Substitutions in a minibinder against a GUN4-like domain-containing protein

The target is a GUN4-like domain-containing protein from Cyanobacteriota.

Target sequence: MREPDWSLEDLEQLLQQQEWQAADQVTQALLLAAVEGKVHRSLSPQALASISCRRLHDINHLWVTASHGQFGFSVQHRLYTELAKTFDITELNLITPHPFCQQVGWLMVTVPRPLAFFKFYDFLDFSLGAPQGHLPAYWYWRLSWLESWRTGGFGSGRGAGFADLARLDAMMLRWTRCSQV

Starting binder sequence: GREEILRRVRALLSPDEAAAFDRFAEEAPEAEFVLAIARVYLSQEDPPRARRSLRRFLRQVIAEWRAEQ

Predicted starting complex, target first:
């Protein structure tokens, strides 16, 4: 089955209708289409590093506007950079939850031990009641069970497992570089 | 315990899926991690939503494991 060609107008309409989950999924498709150079099948760290700055900024603007500052890559970047002042969030820590992922509400935090699991995608909070920076998330979430297992996660999508530091760092770096132009 | 988690997982699945999950739980090295995840979701404050999300995950695990067999 052929995937639709989504547009920025499609994303804007979904956000205006507060269709947060659909908007999140469309956002991942728009990011992938915005990767400059060769065709990419997934938002690997390399693909993220090559996303058109104009398109990344336009997508972010729609998210920030529709969510009144609650969601967006710029919101995630601000939280990430603030946490980096206190924690070493560029290194894998198998004992404690990742500070950024916990802050934006991506982790199940109720386990008796310090272990934390990523929420299943459909268990994320697709509402304005979600933590700041909670969305967009699908750019980080779209992994198969096999990819999840091989990168230290478990189950299809993120489900549970360790932070994907390379993907997270690549997106945050891309936002920084696009903000400098 | 483990048997109680297995019973609750089976209740989320069709008989065919439950039988496949039992084999997965006995044979797959990652099974204890999947059961740990199931335990967390089964203890959530919003049980119907958590059970729906867990069921989707378990069906994906079963499908992917079967494909590797």
């Amino acid at each position: 089955m052929r995937e639709p060609d989504w547009s920025l107008e499609d994303l804007e309409q979904l956000l205006q209708q507060q269709e947060w989950q659909a908007a999140d999924q469309v956002t991942q498709a728009l990011l992938l289409a915005a990767v400059e150079g060769k065709v990419h099948r997934s938002l690997s760290p390399q693909a993220l590093a090559s996303i058109s700055c104009r398109r990344l900024h336009d997508i972010n603007h729609l998210w920030v506007t529709a969510s009144h500052g609650q969601f967006g890559f710029s919101v995630q970047h601000r939280l990430y950079t603030e946490l980096a002042k206190t924690f070493d969030i560029t290194e894998l820590n198998l004992i404690t939850p990742h500070p950024f992922c916990q802050q934006v509400g991506w982790l199940m935090v109720t386990v008796p031990r310090p272990l934390a699991f990523f929420k299943f995608y459909d268990f994320l909070d697709f509402s304005l009641g979600a933590p700041q920076g909670h969305l967009p998330a699908y750019w980080y979430w779209r992994l198969s069970w096999l990819e999840s297992w091989r990168t230290g996660g478990f189950g299809s999508g993120r489900g549970a497992g360790f932070a994907d530091l390379a993907r997270l760092d690549a997106m945050m770096l891309r936002w920084t570089r696009c903000s400098q132009v | 315990g483990r048997e109680e988690i297995l019973r609750r997982v089976r209740a989320l699945l069709s008989p065919d899926e439950a039988a496949a999950f039992d084999r997965f739980a006995e044979e797959a090295p990652e099974a204890e991690f999947v059961l740990a995840i199931a335990r967390v979701y089964l203890s959530q404050e919003d049980p119907p939503r958590a059970r729906r999300s867990l069921r989707r995950f378990l069906r994906q695990v079963i499908a992917e494991w079967r494909a590797e067999q």

All structures and binding outcomes here come from prediction, and none is measured.

Summary for the binder substitutions Y41→W and R49→Y: a large predicted setback. In the starting design, Y41 on helix 3 lies against target M108, F120 and F123 and hydrogen-bonds to the F120 backbone. Binder R49, on helix 4, rests on target F123 and bonds to the backbone from D122 to L124. The variant cannot be placed reliably on the target. Losing the original hydroxyl and guanidinium groups plausibly breaks those bonds, and the starting sequence remains the working design.

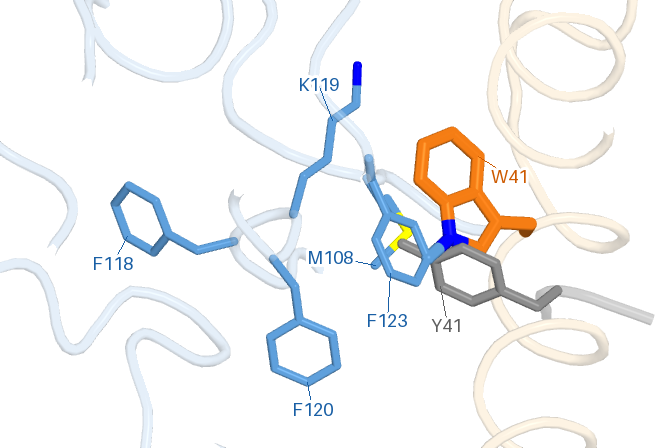
Binder Y41→W, with the old side chain gray, the new one orange, and target residues including M108, F120 and F123 blue. Dashes in these pictures mark polar contacts in a single prediction; the text follows the consensus of the predictions, so the two can differ.

The variant with V34→N, R56→E, F57→G and E64→Q shows greatly reduced predicted binding. Beforehand, binder R56 forms a salt bridge with target D122, F57 meets target F120 and F154, and E64 touches target W145, while V34 has no regular partner. No dependable complex emerges afterward. Glutamate could repel target D122, and glycine both removes a ring and tends to loosen a helix, but these effects cannot be separated.

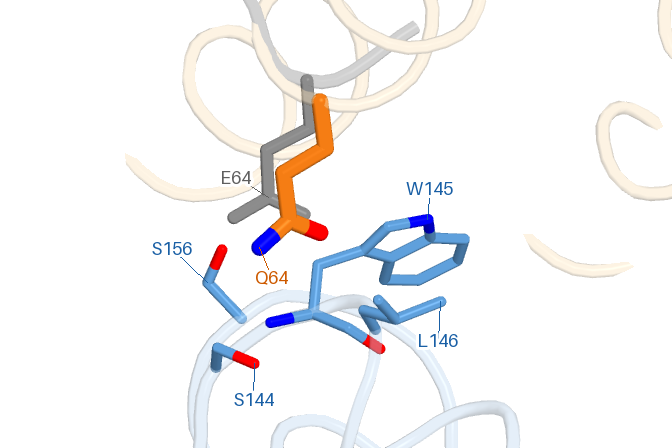
E64→Q near target W145, L146 and S156, with the variant overlaid on the earlier design's pose.

The binder is changed by E30→Y and F33→W, and what follows for predicted binding is essentially no net effect. Position 30, previously without a stable contact, now touches target F154. The larger ring at 33 keeps target F154 and also reaches L115, F117 and F162. Covering more hydrophobic surface does not by itself appear to improve this design, and neither substitution is kept.

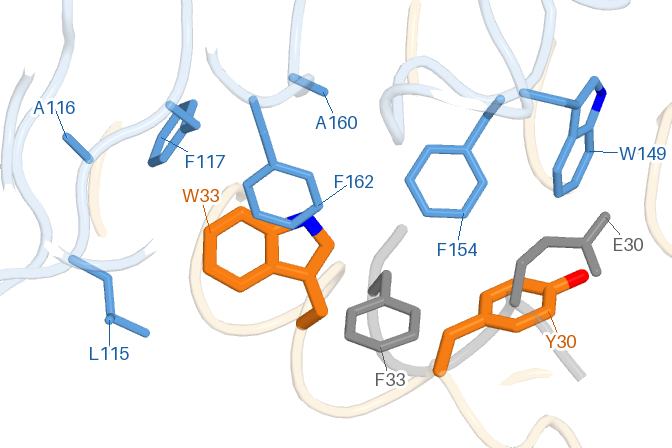
F33→W and E30→Y among target L115, F117, W149, F154 and F162.

If R56→K and F57→H are introduced, the predicted verdict is improvement. Binder K56 only grazes target D122, where arginine made a salt bridge. H57 gives up the phenylalanine's contact with target F154, but stays against F120 and adds a hydrogen bond to S156. A ring that can both pack and hydrogen-bond may suit this partly polar spot, although the histidine is not tested alone. The variant becomes the working design.

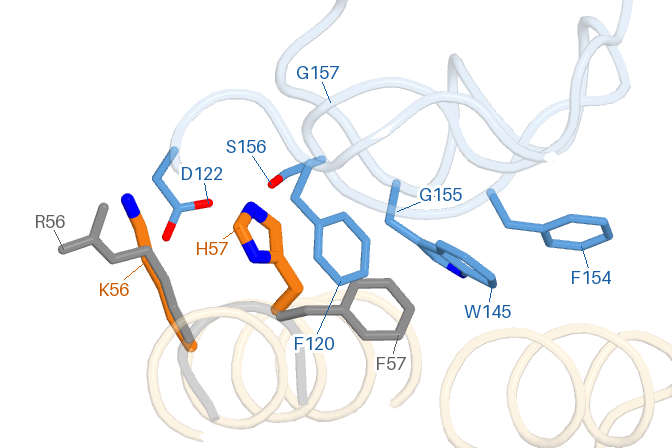
F57→H and R56→K beside target F120, D122, F154 and S156.

Summary for E30→R and V34→N: a setback in modelled binding. In the working design, E30 lies against target W149 and F154, and V34 against target W145. Arginine keeps W149 and trades F154 for G152, while asparagine shifts to F154, which binder V61 also picks up. Placing a polar amide among aromatic rings may be costly, and asparagine is a poor helix former. Both substitutions are dropped.

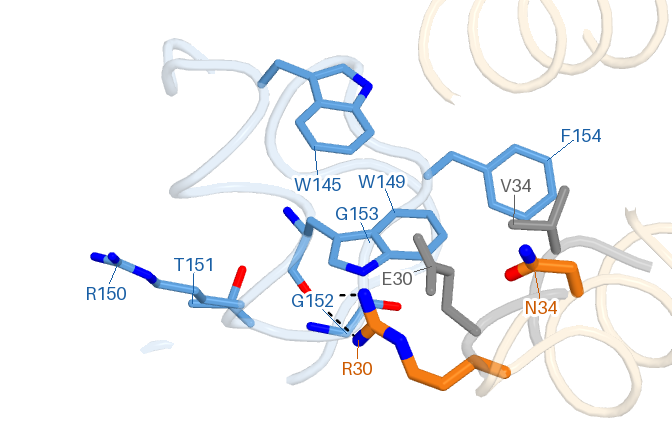
E30→R and V34→N with target W145, W149, G152 and F154.

The R49→V and E68→M variant shows much weaker predicted binding. It replaces the arginine that bonds to the backbone of target D122, F123 and L124, along with a glutamate that touches target L146, and its position on the target becomes uncertain. Valine's short side chain cannot donate hydrogen bonds, making position 49 the likelier cause, though a contribution from 68 is possible.

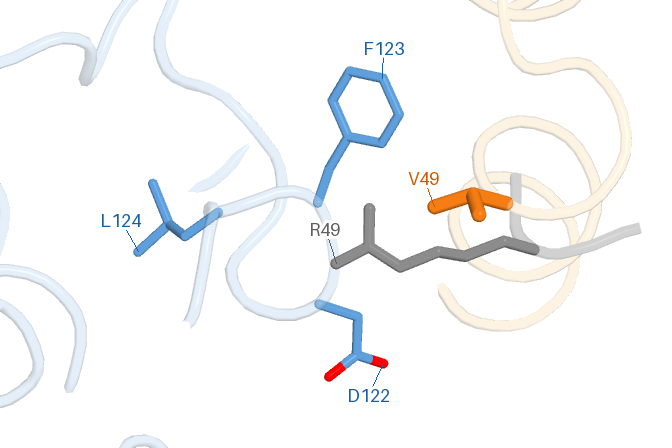
R49→V next to target D122, F123 and L124.

The binder is changed by I37→G and H57→F, and severe impairment is predicted to follow. Binder I37 normally sits among target F117, F120 and F154, and H57 packs on target F120 while bonding to S156. The variant has no trustworthy bound arrangement. Glycine would leave a gap in the aromatic patch and may weaken helix 3, while phenylalanine cannot supply the histidine's hydrogen bond.

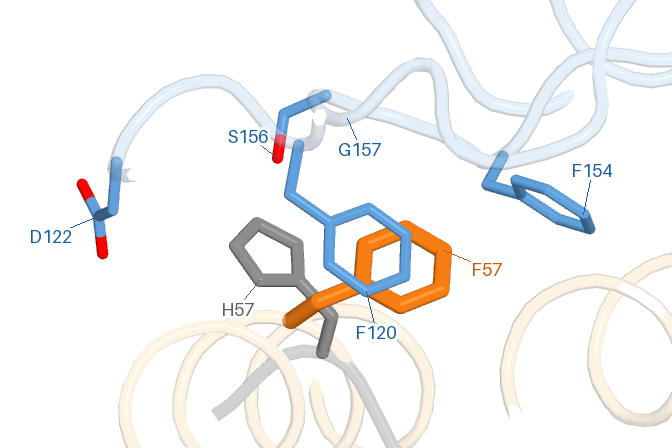
H57→F near target F120, D122, F154 and S156.

If R49→F and H57→W are introduced, the computed verdict is strong impairment. The complex is too uncertain to assign new contacts. Phenylalanine cannot reproduce the arginine's bonds to the target backbone around F123, and tryptophan may be too bulky for the histidine's place by target F120 and S156. The working design keeps R49 and H57.

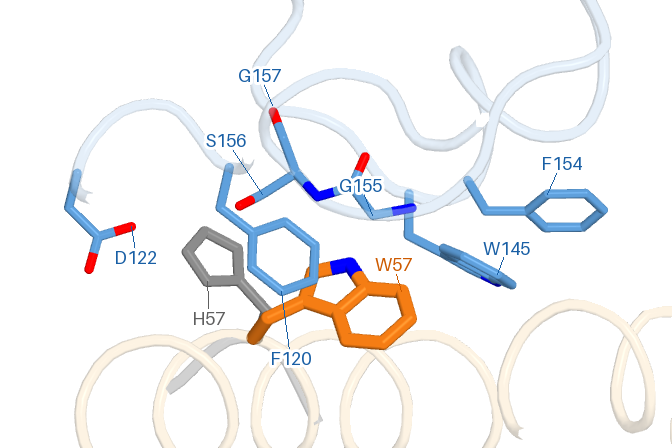
H57→W near target F120, D122 and S156, with the variant superimposed on the earlier design's pose.

Summary for A36→Y, L54→R, V61→I and E68→W: a major predicted setback. Originally A36 just brushes target F117, while binder L54, V61 and E68 touch target F120, W145 and L146, respectively. The variant finds no convincing placement. A charged arginine in place of leucine beside target F120 could disrupt hydrophobic packing, and the added bulk elsewhere could crowd the interface, but no single cause is established.

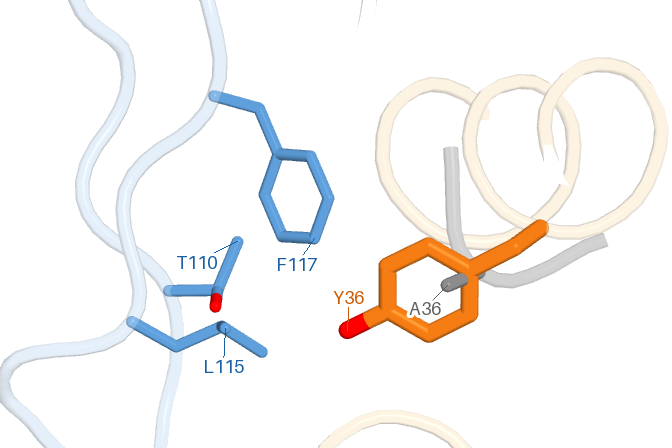
A36→Y beside target T110, L115 and F117.

The I37→V and V40→A variant shows improved predicted binding. Both helix 3 side chains shrink: V37 keeps target F117 and F120 but leaves F154, and A40 keeps target M108 but leaves T110 and F117. Meanwhile, binder H57 gains a hydrogen bond to target D122. Smaller nonpolar groups may let the helices settle in a way that favors this bond. Both substitutions enter the working design.

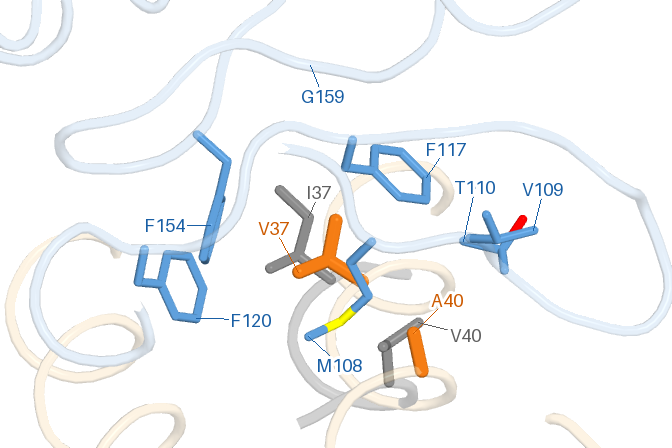
I37→V and V40→A facing target M108, T110, F117, F120 and F154.

The binder is changed by F33→I and V34→N, and the expected result is impairment. F33 lies against target F117 and F154, whereas isoleucine makes no lasting contact, and position 34 has none before or after. Binder E30 gains target F154, but H57 loses its bond to target D122 and V61 leaves target W145. The ring at 33 may help seat the wider interface, although V34→N also appeared in an earlier setback.

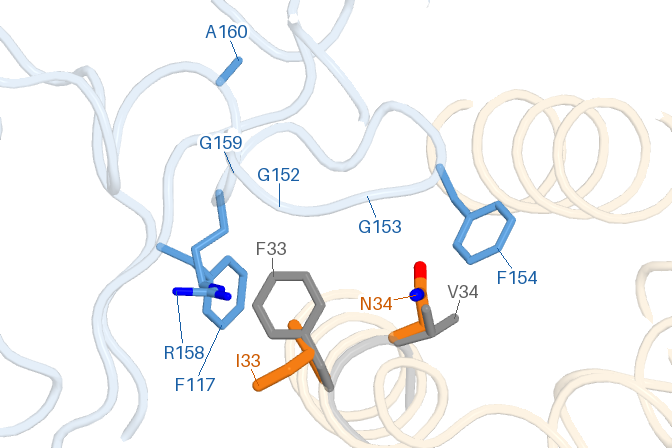
F33→I and V34→N near target F117, G152, F154 and A160.

If V37→I and H57→F are introduced, the verdict for modelled binding is severe impairment. Both restore starting residues. Isoleucine retains target F117 and F120 and adds A160. Phenylalanine keeps target F120 and gains F154 but loses the hydrogen bond to D122, and binder E30 also reaches target F154. The extra packing apparently fails to make up for the lost polar bond, though the bulk at 37 may itself be unfavorable.

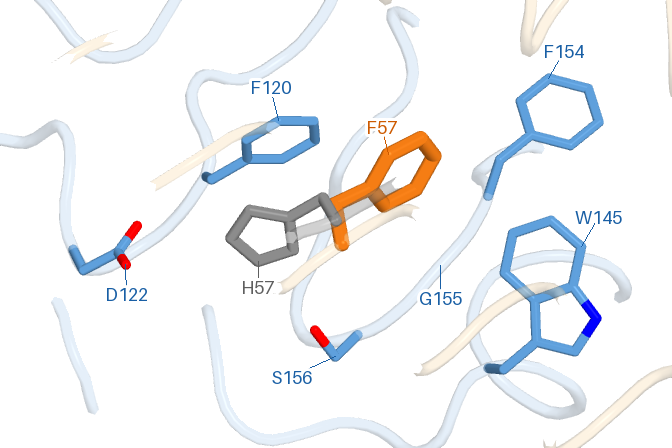
H57→F among target F120, D122, W145 and F154.

Summary for E3→R, E30→A, F33→Y and Y41→H: a large setback in predicted binding. Binder H41 still touches target M108 and F120, but loses F123 and the bond to the F120 backbone. A30 no longer reaches target W149, binder V61 leaves target W145, and position 3 stays out of contact. Y33 keeps target F117, gives up F154 and bonds to the backbones of G152 and A160. These new bonds seem insufficient to offset the losses, of which the one at 41 may matter most.

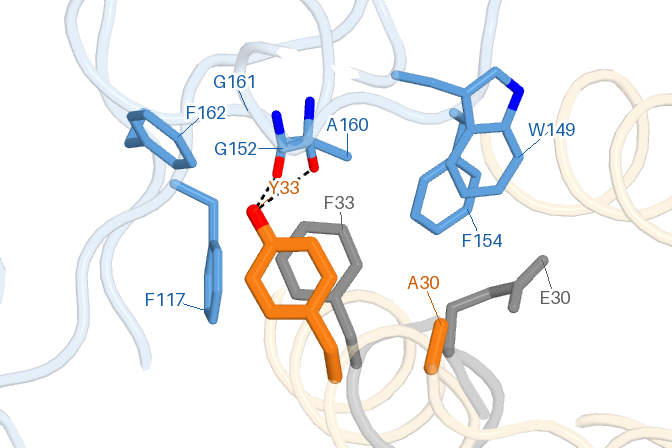
F33→Y and E30→A with target F117, W149, G152 and A160.

The V34→W and H57→M variant shows reduced binding in the prediction. Tryptophan reaches target F120 from a previously unengaged position, and binder Y41 gains target F117. Methionine preserves the histidine's contact with target F120 but not its bond to D122, and binder V61 loses target W145. This again suggests that nonpolar packing is only part of the role of position 57. The variant is set aside.

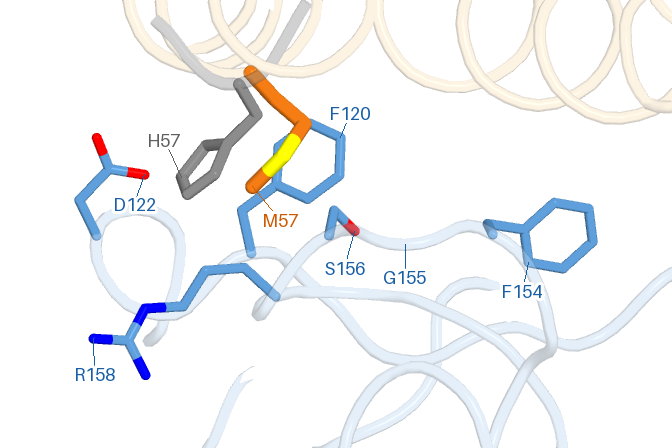
H57→M beside target F120, D122, F154 and S156.

The binder is changed by A19→R, V37→I, Q44→E and H57→F, and what follows is a steep fall in computed binding. Position 19 remains off the interface, 37 still meets target F117 and F120, and 44 still meets target M108 and F123. F57 lies against target F120 and W145 without the histidine's bond to D122. Binder K56 gains a salt bridge to that aspartate and E30 gains target W145, yet neither rescues the design. The cause may be shared with the earlier reversal at 37 and 57.

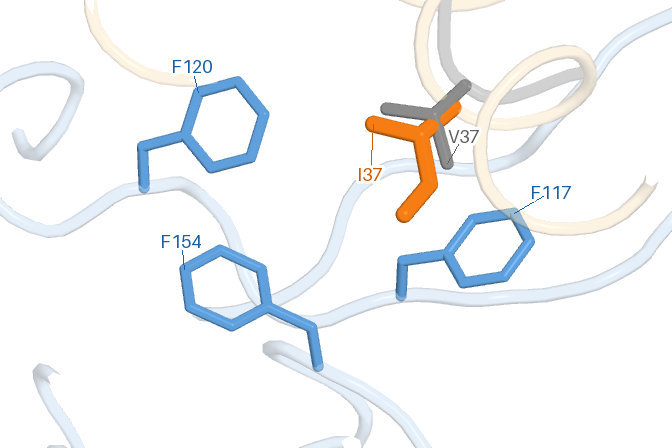
V37→I against target F117, F120 and F154.

If R8→E, E30→K, P47→G and I62→V are introduced, the predicted verdict is improvement. Where E30 simply rested on target W149, K30 touches W149 and G152 and hydrogen-bonds to the backbones of W149 and G153. Binder H57 and Q60 gain bonds to target S156, and F33 trades target F154 for F162, while A40 and V61 lose target M108 and W145, respectively. Lysine's amino group suits exposed backbone carbonyls and offers the most direct explanation. Positions 8, 47 and 62 have no persistent target contact before or after, but could act through the binder's fold. All four substitutions join the working design.

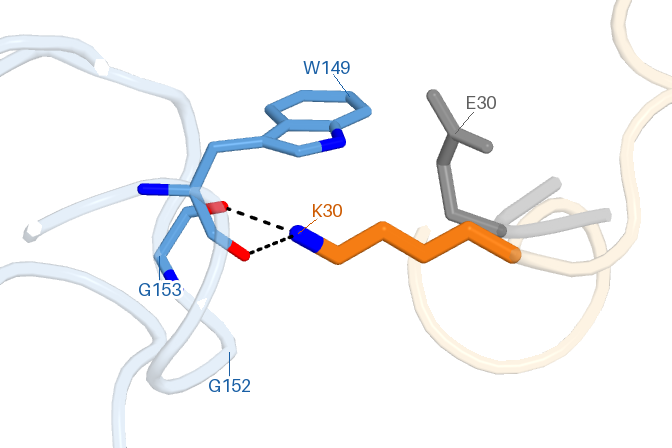
E30→K next to target W149, G152 and G153.

Summary for K30→Y, A40→W, R49→D and V61→G: a large computed setback. Y30 touches target G152 and F162 without the lysine's backbone bonds, and D49 loses the arginine's bonds and scarcely reaches target F123. W40 extends from target F117 to M108 and T110, while G61 only skims the surface where valine met target W149 and F154. Binder F24, A28 and P29 come into contact, but Y41 loses its backbone bond, and both it and Q44 leave target M108. The binder appears to shift, perhaps pushed by the bulk at 40 or released by the missing bonds.

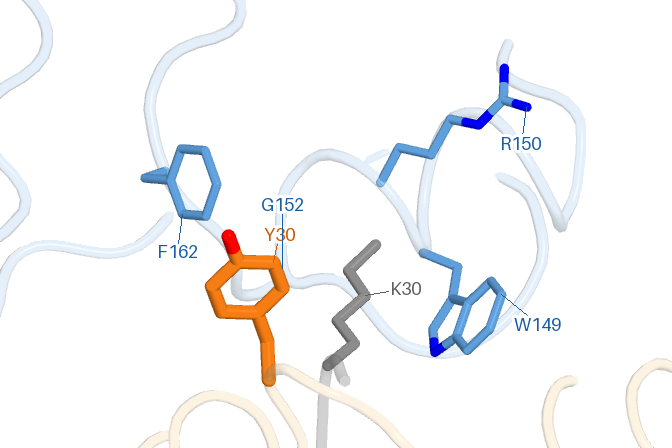
K30→Y near target W149, G152 and F162, with the old binder overlaid on the new pose.

The variant with K30→N, Y41→L, R49→F and E64→Y shows sharply reduced predicted binding. Much of the packing survives: N30 touches target W149, L41 target M108, F120 and F123, F49 target D122 and F123, and Y64 target W145. However, the backbone hydrogen bonds from 30, 41 and 49 all disappear. Binder H57 gains target F154 but loses its bond to D122, and V37 leaves target F120. Touching the same residues seems a poor replacement for bonding to them.

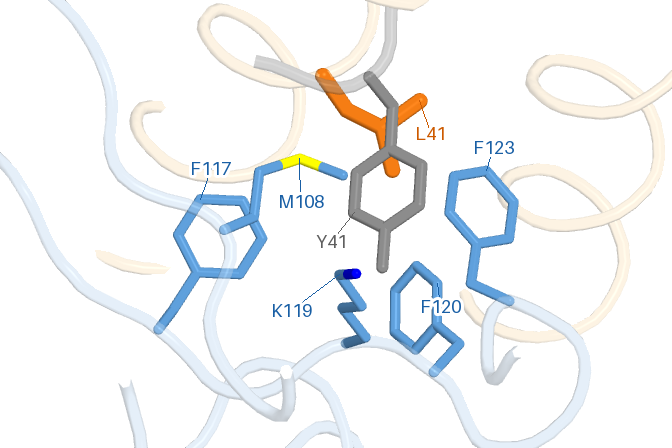
Y41→L among target M108, F117, F120 and F123.

The best design overall carries R8→E, E30→K, I37→V, V40→A, P47→G, R56→K, F57→H and I62→V. It is predicted to bind far better than the starting design, and its interface is modelled with confidence.

Final binder sequence: GREEILREVRALLSPDEAAAFDRFAEEAPKAEFVLAVARAYLSQEDGPRARRSLRKHLRQVVAEWRAEQ

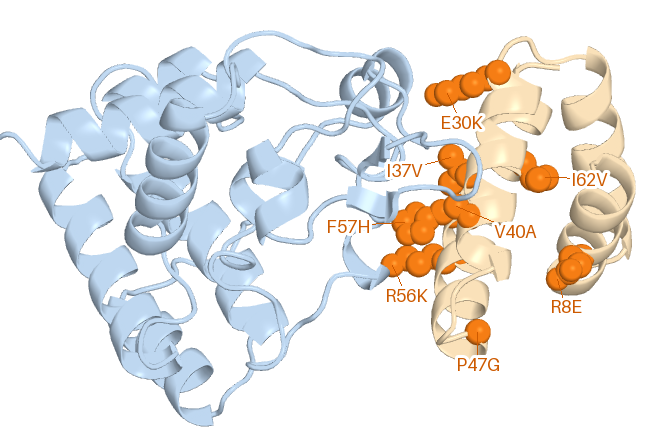
The whole final complex, with the target pale blue, the binder pale orange and side chains that differ from the start as orange spheres.

The predictions favor a binder whose helices 3 and 4 cover the target's aromatic surface while hydrogen-bonding to its loops. Tyrosine at 41 bonds to the target F120 backbone, arginine at 49 to the backbone of target F123 and L124, and lysine at 30 to that of target W149 and G153. Histidine at 57 combines packing on target F120 with bonds to D122 and S156, supported by binder S53 and Q60. For the nonpolar contacts, the favored choices are an aromatic ring at 33, compact valine and alanine at 37 and 40 over target F117, and valine at 61 against target W149 and F154.

The predictions argue against replacing Y41 or R49, making position 57 nonpolar, putting glycine at helical contact positions, or placing asparagine at 34. Since every variant combines substitutions, these preferences for individual positions remain inferences. The most consistent one is to avoid buying extra hydrophobic contact at the cost of hydrogen bonds to the target's loops.